Student: The target is an ANTAR domain-containing protein from Micrococcales, and the binder is a nanobody; each chain is numbered sequentially.
Target sequence: MGLCGSNTGALSDEDSAIGLALVDVATISLLHEQALRESTLVNDQLQRALNSRVLIEQAKAVIAQMNGVDMNEAFARLARYARPDHLNLREPSGKIVEGSLAL
Starting binder, the first reference: QVQLQESGGGLVQPGGSLRLSCAASGLGENVIFDSWYRQAPGKERELVATTFVKINLKQYADSVKGRFTISRDNAKNTVSLQMNSLKPEDTAVYYCNLAGKGGGEFDAYWGQGTQVTVSS

Backbone model:
Amino acid sequence: MGLCGSNTGALSDEDSAIGLALVDVATISLLHEQALRESTLVNDQLQRALNSRVLIEQAKAVIAQMNGVDMNEAFARLARYARPDHLNLREPSGKIVEGSLAL
Amino acid sequence: QVQLQESGGGLVQPGGSLRLSCAASGLGENVIFDSWYRQAPGKERELVATTFVKINLKQYADSVKGRFTISRDNAKNTVSLQMNSLKPEDTAVYYCNLAGKGGGEFDAYWGQGTQVTVSS
């Protein structure tokens, strides 16, 4: 598994949250490749992860457009908001795109 | 139970126009955004346009801005993509993508795709 910036040392909570989010993306890509050969359960997990990615990307786009910030800053806001909830990005992303949450 | 049906693809000459449609069932009023993606042979799927249901915002890829227009008929749960001034580089399978909250969770759904071919 290729993780960048998720290794040793005393990381801040924000750096750890960003690192965990990047691991999730890499994990989704690897599971997708494996699921082409594996069970229905793995296919369901991969499909849910891909659907989460769509929601997250659109939420970032909304944050970026509505606040005049770039996509990196948009993600940072989303990650900061989700940190108390163990980086659960799906729910806040959905709320952002439906207009019930502004960051 | 959510089903998406794309239509409107086909063969068209450069400079021509096509209108794609995507009808959705199974989510009713719970749709939060609709997008069109496209995938050309040997390339990754790319976002073309998005319209949000409750936010007054539409977004377009730079390559199609000014030529494509996304619109939504909320009463029919139908999203459309008007494609004008078509170029050979617009040739791709176009996929409808829709997101909503069904069964208490936000999720996203994909259509089967419709082929658009721009060729002399």
């Amino acid at each position: 598994m290729g993780l960048c910036g998720s290794n040793t040392g005393a990381l801040s909570d924000e750096d750890s949250a960003i690192g965990l989010a990047l691991v999730d993306v890499a994990t989704i890509s690897l599971l997708h490749e494996q699921a082409l050969r594996e069970s229905t359960l793995v296919n369901d997990q991969l499909q849910r992860a891909l659907n989460s990615r769509v929601l997250i990307e659109q939420a970032k786009a909304v944050i970026a457009q509505m606040n005049g910030v770039d996509m990196n800053e948009a993600f940072a806001r989303l990650a900061r908001y989700a940190r108390p909830d163990h980086l659960n990005l799906r729910e806040p992303s959905g709320k952002i795109v439906e207009g019930s949450l502004a960051l | 139970q959510v089903q998406l049906q794309e239509s409107g693809g086909g063969l068209v000459q450069p400079g021509g126009s096509l209108r794609l449609s995507c009808a959705a069932s199974g989510l009713g009023e719970n749709v939060i955004f609709d997008s069109w993606y496209r995938q050309a042979p040997g390339k990754e799927r790319e976002l073309v346009a998005t319209t949000f249901v409750k936010i007054n915002l539409k977004q377009y890829a730079d390559s199609v801005k000014g030529r494509f227009t996304i619109s939504r008929d909320n009463a029919k749960n139908t999203v459309s993509l008007q494609m004008n001034s078509l170029k050979p580089e617009d040739t791709a399978v176009y996929y409808c993508n829709l997101a909503g909250k069904g069964g208490g969770e936000f999720d996203a759904y994909w259509g089967q795709g419709t082929q658009v071919t721009v060729s002399s």

Tutor: Every structure and every binding change discussed here is computed by a prediction model; nothing has been measured in a lab.

Student: Trial 1 is I32D, in CDR1. Is the binder improved by it?

Tutor: It appears not; predicted binding worsens greatly. In the reference, the binder's Ile32 packs against the target's Val97 and Glu98. With Asp32 the model finds no dependable pose. A likely reason is charge: an acidic side chain suits neither nonpolar Val97 nor acidic Glu98. The reference stays as it was.

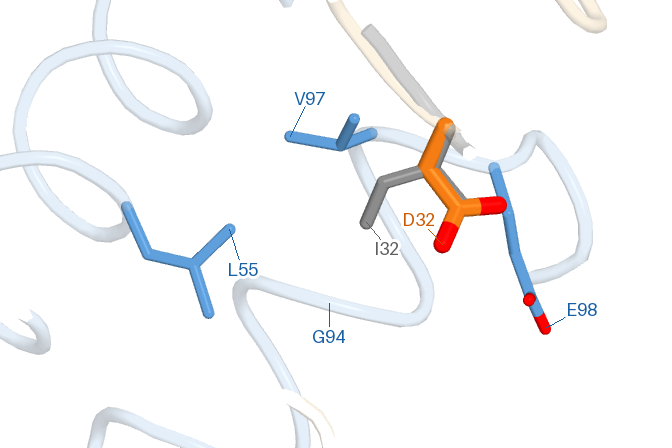
Close-up of I32D with the target's Leu55, Gly94, Val97 and Glu98; the old side chain is gray, the new one orange and the target's residues blue. Dashes in these pictures mark polar contacts in a single prediction; some don't hold up in repeat predictions, and the text doesn't count them.

Student: Trial 2 is T50V + N97D, in CDR2 and CDR3. Would you call the result a stronger or weaker binder?

Tutor: Much weaker, by prediction. Thr50 hydrogen-bonds to the target's Gln58 and packs on it, while Asn97 makes only marginal contact with the target's Val54. The variant's pose is too uncertain to compare contacts. Valine's side chain cannot hydrogen-bond, which may matter at Gln58, but the pair doesn't show which substitution does the harm. Neither is kept.

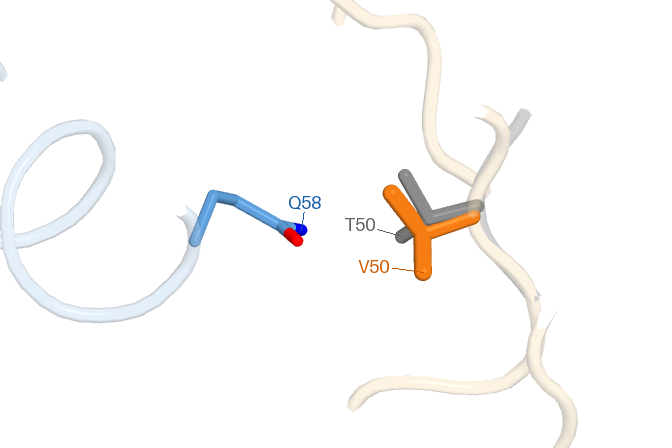
Close-up of T50V beside the target's Gln58, with the variant laid onto the earlier design's pose.

Student: Trial 3 is A108N, in CDR3. Is this variant worse at binding the target than the reference?

Tutor: No, it is predicted to be roughly equivalent. Ala108 packs on the target's Asn51 and Val54, and its backbone hydrogen-bonds to Asn51. In the variant the binder adopts a different pose, and Asn108 has no lasting contact with the target. Those lost contacts don't explain why the prediction holds level. The reference keeps Ala108.

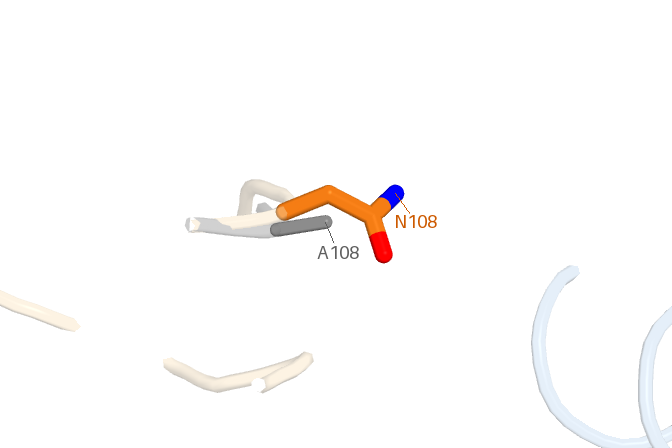
Close-up of A108N, with the old binder laid onto the new pose and no target residue close enough to be drawn.

Student: Trial 4 returns to CDR1 with I32A. After it, how well does the binder bind?

Tutor: Probably better than before. Ala32 still packs on the target's Val97 and Glu98, although the binder's Phe106 loses its packing on the target's Glu91. It seems that a small nonpolar side chain is enough here. I32A is carried forward into the reference.

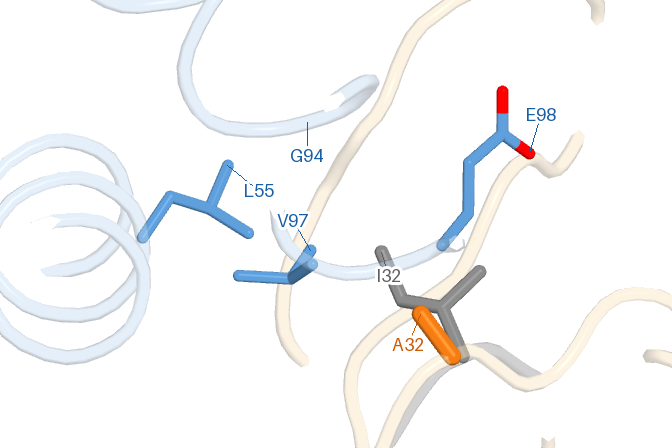
Close-up of I32A with the target's Leu55, Gly94, Val97 and Glu98.

Student: For trial 5, suppose I introduce E105R in CDR3. What happens to binding?

Tutor: Predicted binding decreases sharply. Glu105 forms a salt bridge with the target's Arg48. Arg105 would set positive charge against positive charge, a plausible reason why the model no longer settles on a trustworthy pose. Glu105 stays.

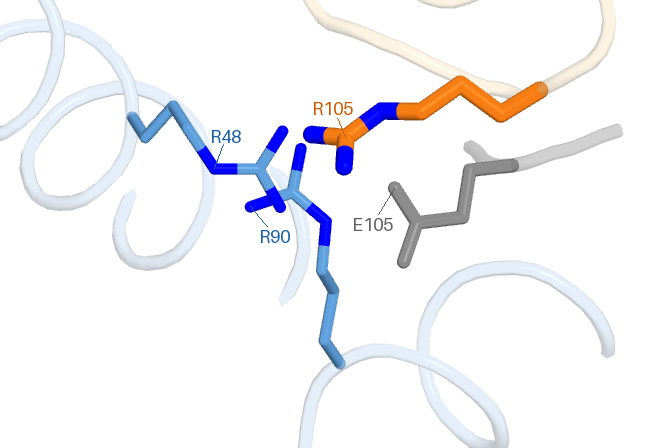
Close-up of E105R with the target's Arg48 and Arg90, the variant laid onto the earlier design's pose.

Student: Trial 6 is F33M + N97L, in CDR1 and CDR3. What is its impact on binding strength?

Tutor: Predicted binding strength increases. Phe33 packs on the target's Val54, Leu55, Gln58 and Val97; Met33 keeps only the last two. Leu97, however, packs on Val54, where Asn97 had little contact. The binder's framework Tyr37 also gains packing on Val54 and a hydrogen bond to Gln58.

There are losses too: Ala32 and Ile55 no longer pack on Val97, and Glu105 loses its salt bridge with Arg48. Nonpolar Leu97 plausibly suits Val54, but the gain belongs to the pair. Both substitutions join the reference.

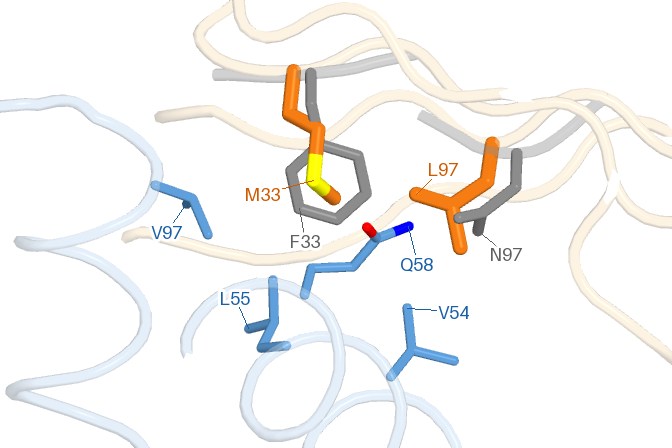
Close-up of F33M + N97L with the target's Val54, Leu55, Gln58 and Val97.

Student: Trial 7 is D107Y + A108P, neighbours in CDR3. Is the binder improved?

Tutor: It appears not; binding is predicted to worsen greatly. Asp107 hydrogen-bonds to the target's Asn51 and forms a salt bridge with its Arg90. Ala108 packs on Asn51 and bonds to it through its backbone. No reliable pose emerges for the variant. Tyrosine lacks the negative charge that pairs with Arg90, a possible cause, though the proline could contribute. The reference is unchanged.

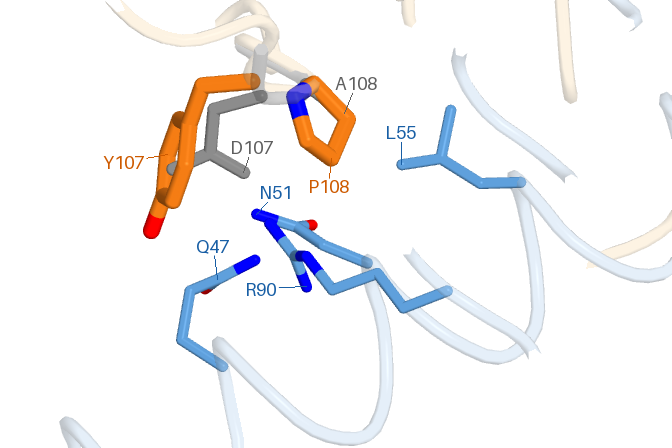
Close-up of D107Y + A108P with the target's Gln47, Asn51, Leu55 and Arg90, the variant laid onto the earlier design's pose.

Student: Trial 8 is F52Y, in CDR2. Stronger or weaker?

Tutor: Weaker, the model predicts. Phe52 packs on the target's Gln58, Val62 and Val97. Tyr52 keeps both valines and gains hydrogen bonds to Gln58's side chain and backbone, while the binder's Thr50 stops packing on Gln58. Perhaps the extra polar group costs more in this largely nonpolar spot than its bonds repay. Phe52 remains.

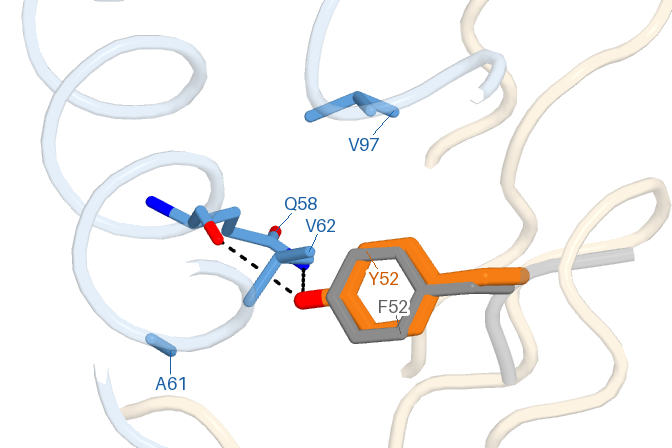
Close-up of F52Y with the target's Gln58, Ala61, Val62 and Val97.

Student: Trial 9 is S35Q + I55S, in CDR1 and CDR2. Is this variant worse than the reference?

Tutor: Yes, it is predicted to be far worse. Ser35 hydrogen-bonds to the target's Gln58, and Ile55 packs on its Val62. The variant has no pose firm enough to read. Swapping Ile55 for a smaller, polar serine probably sacrifices nonpolar packing, but the larger Gln35 may be at fault as well. Neither is kept.

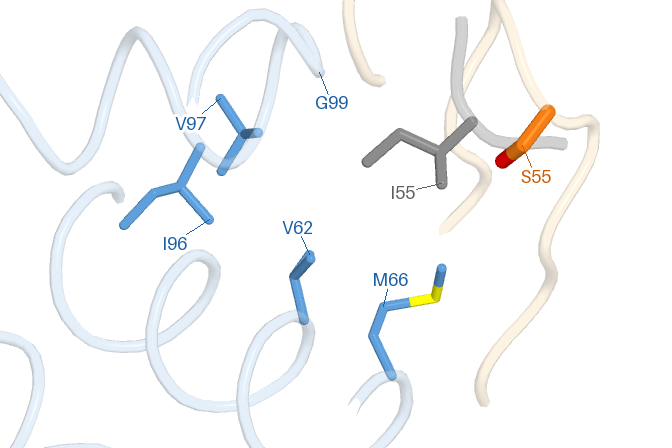
Close-up of I55S with the target's Val62, Met66, Ile96, Val97 and Gly99, the variant laid onto the earlier design's pose.

Student: Trial 10 is F52L + F106T, in CDR2 and CDR3. After it, how well does the binder bind?

Tutor: Probably far less well than before. Leu52 keeps Val62 but loses Gln58 and Val97. Thr106 keeps Gly94, loses Leu55 and gains a hydrogen bond to Glu98. The pose shifts, and the binder's Ser35 and Tyr37 both lose their hydrogen bonds to Gln58.

New contacts appear as well: Ala32 on Val97, Lys54 on Gly99, and a Lys101 salt bridge with Glu98. They don't seem to compensate for replacing two large aromatic side chains with smaller ones. The reference stands.

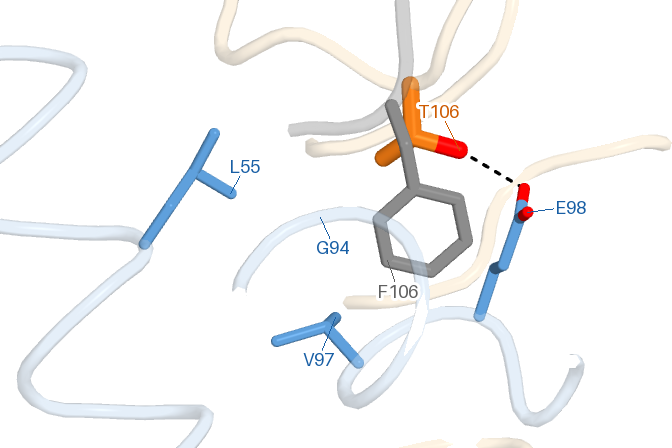
Close-up of F106T with the target's Leu55, Gly94, Val97 and Glu98.

Student: For trial 11, suppose I introduce I55P + L57F, both in CDR2. What happens to binding?

Tutor: Predicted binding stays about where it was. Pro55 keeps Val62 and adds Met66; Phe57 keeps Gln65 and adds Val62. Lys101 also gains a salt bridge with Glu98. Against that, the binder's Phe52 loses Val97 and its Phe106 loses Leu55. Gains and losses may roughly cancel. The reference keeps Ile55 and Leu57.

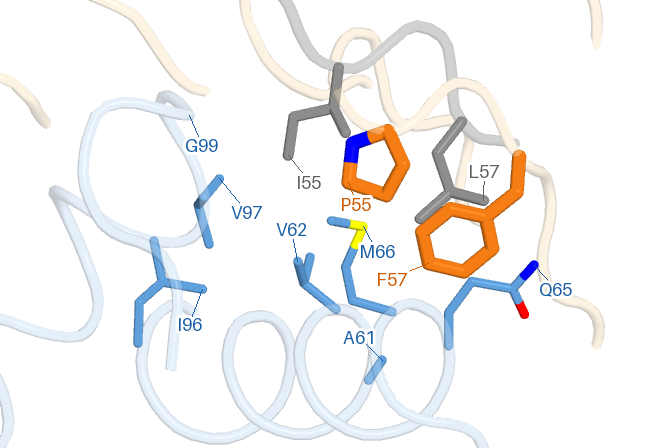
Close-up of I55P + L57F with the target's Ala61, Val62, Gln65, Met66, Ile96, Val97 and Gly99.

Student: Trial 12 is F52L + F106N. What is its impact on binding strength?

Tutor: Predicted binding strength falls heavily. In the reference, Phe52 packs on the target's Gln58, Val62 and Val97, and Phe106 on its Leu55 and Gly94. The model gives the variant no pose worth interpreting. Asn106 is smaller and more polar than phenylalanine, so lost nonpolar packing is a fair guess. F52L also appears in trial 10, always with a partner, so its own effect remains unknown. Nothing is carried forward.

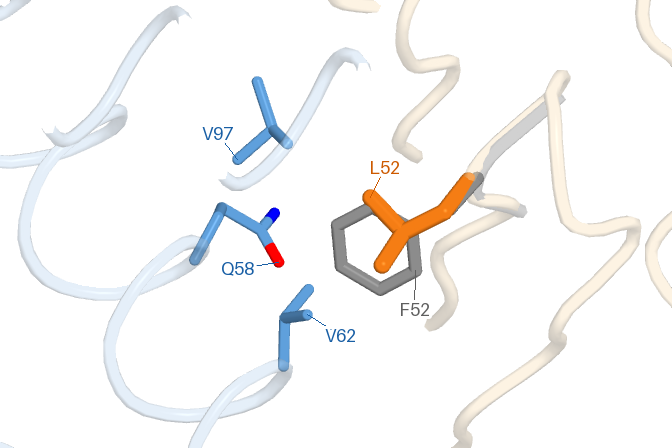
Close-up of F52L with the target's Gln58, Val62 and Val97, the variant laid onto the earlier design's pose.

Student: Trial 13 is T50I alone. Is the binder improved?

Tutor: It appears not; binding is predicted to worsen greatly. Ile50 still packs on the target's Gln58, but Thr50's hydrogen bond to it disappears, as does the one from the binder's Ser35. An isoleucine side chain cannot hydrogen-bond, so packing alone seems insufficient here. Thr50 stays.

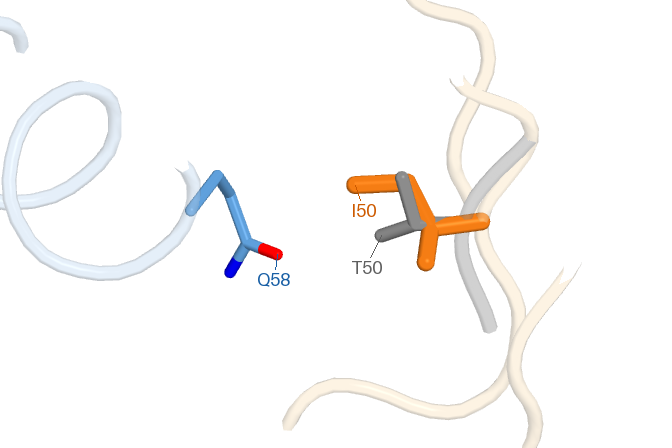
Close-up of T50I beside the target's Gln58.

Student: Trial 14 is T50L + A108G. Stronger or weaker?

Tutor: Much weaker, by prediction. Thr50 bonds to and packs on Gln58; Ala108 packs on Asn51 and bonds to it through its backbone. The variant's pose is unclear. Leu50, like Ile50, cannot supply a side-chain hydrogen bond, which may explain part of the drop; the share due to Gly108 is unknown. The reference holds.

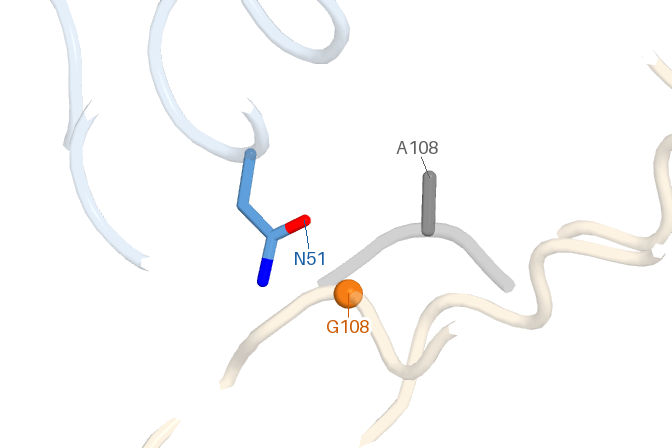
Close-up of A108G beside the target's Asn51.

Student: Trial 15 is F52R + A99V, in CDR2 and CDR3. Is this variant worse than the reference?

Tutor: Yes, far worse in the prediction. Arg52 hydrogen-bonds to Gln58's side chain and backbone and keeps Val62, but loses Val97. Val99 packs on the target's Leu55, which Ala99 hardly reached. Elsewhere Lys54 gains a salt bridge with Glu98, and Gln59 bonds to and packs on Gln65.

Thr50, though, loses both its contacts with Gln58, and Tyr37 loses Val54. A charged side chain probably fits poorly beside the valines, though the pair leaves that unproven. Neither is kept.

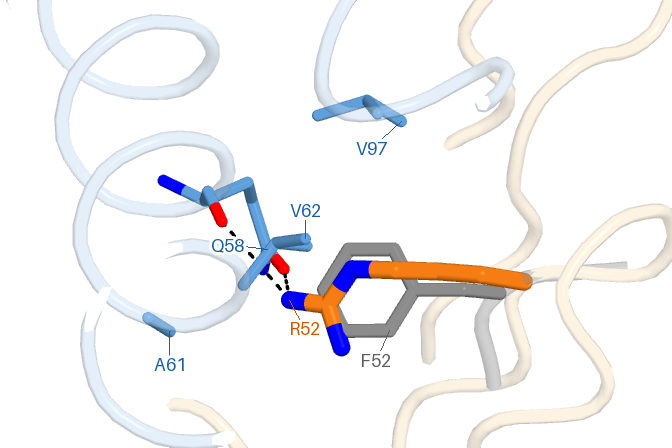
Close-up of F52R with the target's Gln58, Ala61, Val62 and Val97.

Student: Trial 16 is M33Y. After it, how well does the binder bind?

Tutor: Probably less well than before. Tyr33 packs on the same target residues as Met33, Gln58 and Val97. Ile55 gains Val97 and Glu98, and Glu105 regains its salt bridge with Arg48. But Tyr37 loses its hydrogen bond to Gln58, Phe52 its packing there, and framework Trp110 its packing on Leu50. The bulkier tyrosine may disturb these neighbours. Met33 stays.

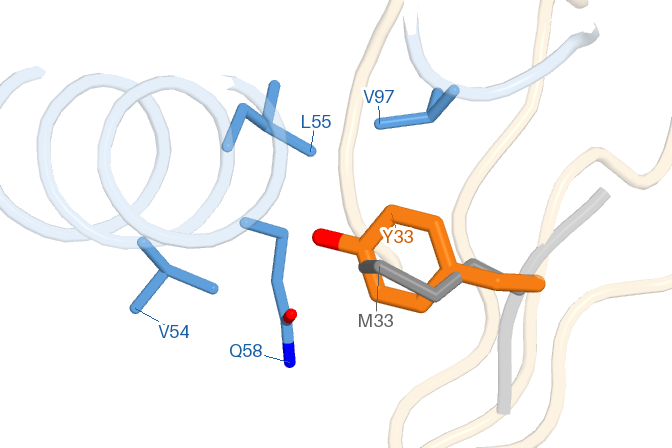
Close-up of M33Y with the target's Val54, Leu55, Gln58 and Val97.

Student: For trial 17, suppose I introduce K101L + F106Y, both in CDR3. What happens to binding?

Tutor: Predicted binding increases. Phe106 packs on Leu55 and Gly94. Tyr106 gives up Leu55 but packs on Gly94, Glu91, Lys95 and Glu98, hydrogen-bonds to Glu98, and makes a backbone hydrogen bond to Arg90. Leu101 has no lasting contact; Lys101 had only a marginal one with Glu98.

Ala32 also packs on Val97 again, and salt bridges form from Lys54 to Glu98 and Glu105 to Arg48. Tyrosine, both aromatic and polar, plausibly suits this mixed surface, but the substitutions were not separated. Both are carried forward.

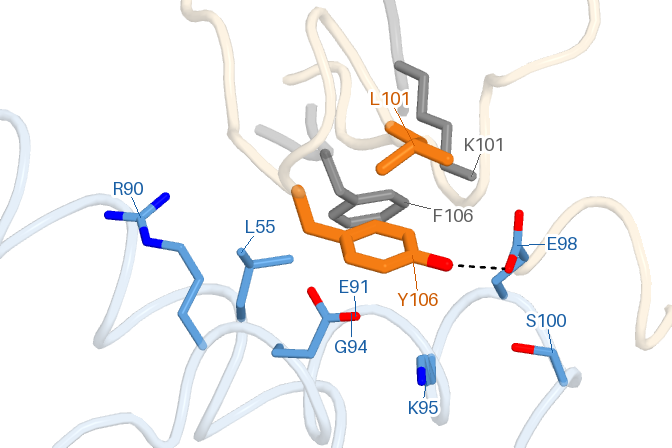
Close-up of K101L + F106Y with the target's Leu55, Arg90, Glu91, Gly94, Lys95, Glu98 and Ser100.

Student: Trial 18 is T50D + I55T, both in CDR2. What is its impact on binding strength?

Tutor: Predicted binding strength drops severely. Thr50 bonds to and packs on Gln58, and Ile55 packs on Val62 and Gly99. The model offers no convincing pose for the variant. Thr55 is more polar than isoleucine and probably packs less well on Val62, but Asp50 may be equally to blame. The reference is unchanged.

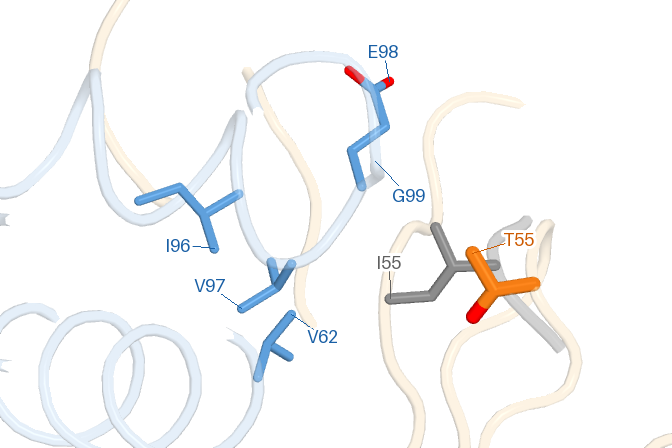
Close-up of I55T with the target's Val62, Ile96, Val97, Glu98 and Gly99, the variant laid onto the earlier design's pose.

Student: Trial 19 is A32E + G102P, in CDR1 and CDR3. Is the binder improved?

Tutor: It appears not; binding is predicted to worsen greatly. Ala32 packs on Val97 and Glu98, while Gly102 has no steady contact with the target. The variant's pose can't be relied on. Glu32 would bring a second negative charge near Glu98, a likely problem, though Pro102 could also contribute. Neither is kept.

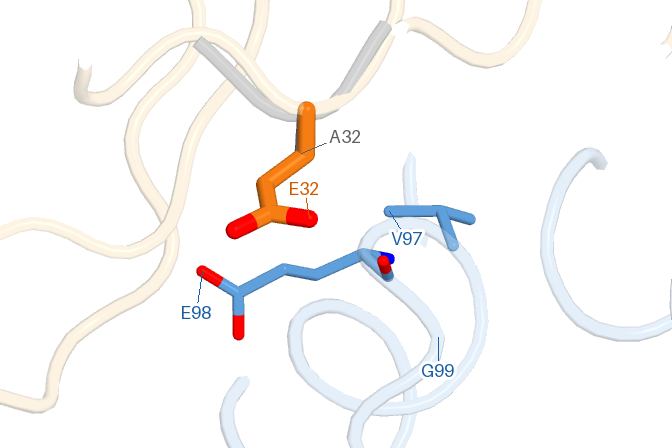
Close-up of A32E with the target's Val97, Glu98 and Gly99, the variant laid onto the earlier design's pose.

Student: Which design is best overall, and what does this target want from a binder?

Tutor: The best is the reference after trial 17, carrying I32A + F33M + N97L + K101L + F106Y. It is predicted to bind far better than the start, with moderate confidence in its interface.
Final binder: QVQLQESGGGLVQPGGSLRLSCAASGLGENVAMDSWYRQAPGKERELVATTFVKINLKQYADSVKGRFTISRDNAKNTVSLQMNSLKPEDTAVYYCLLAGLGGGEYDAYWGQGTQVTVSS

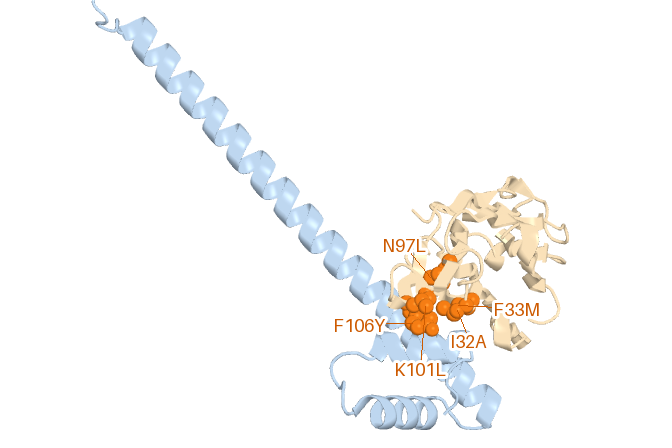
The whole final complex, with the target pale blue, the binder pale orange and the side chains that differ from the start shown as orange spheres.

Tutor: The predictions favor a nonpolar centre ringed by polar and charged contacts. At the centre, keep Phe52 against Val62 and Val97: tyrosine alone weakens binding, and leucine and arginine appear only in losing pairs. Position 32 wants something small and nonpolar, such as alanine; avoid acids beside Glu98. Met33 looks better than Tyr33, and Leu97 suits Val54, though Met33 and Leu97 arrived together.

Around Gln58, keep Thr50 and its hydrogen bond. Isoleucine fails there alone, and valine, leucine and aspartate fail in pairs. Ser35 bonds to Gln58 too, but was changed only in a pair.

In CDR3, keep Glu105 facing Arg48, and avoid reversing its charge. Asp107 pairs with Arg90, though its one replacement came with another substitution. Tyr106 seems to suit the surface around Glu98, with its credit shared with Leu101; threonine and asparagine there appear only in losing pairs.

Some positions look more forgiving. Asn108 holds level, but in a different pose, and Pro55 with Phe57 also holds level. Serine or threonine at 55 appears only in losing pairs, so a nonpolar residue is the safer choice there.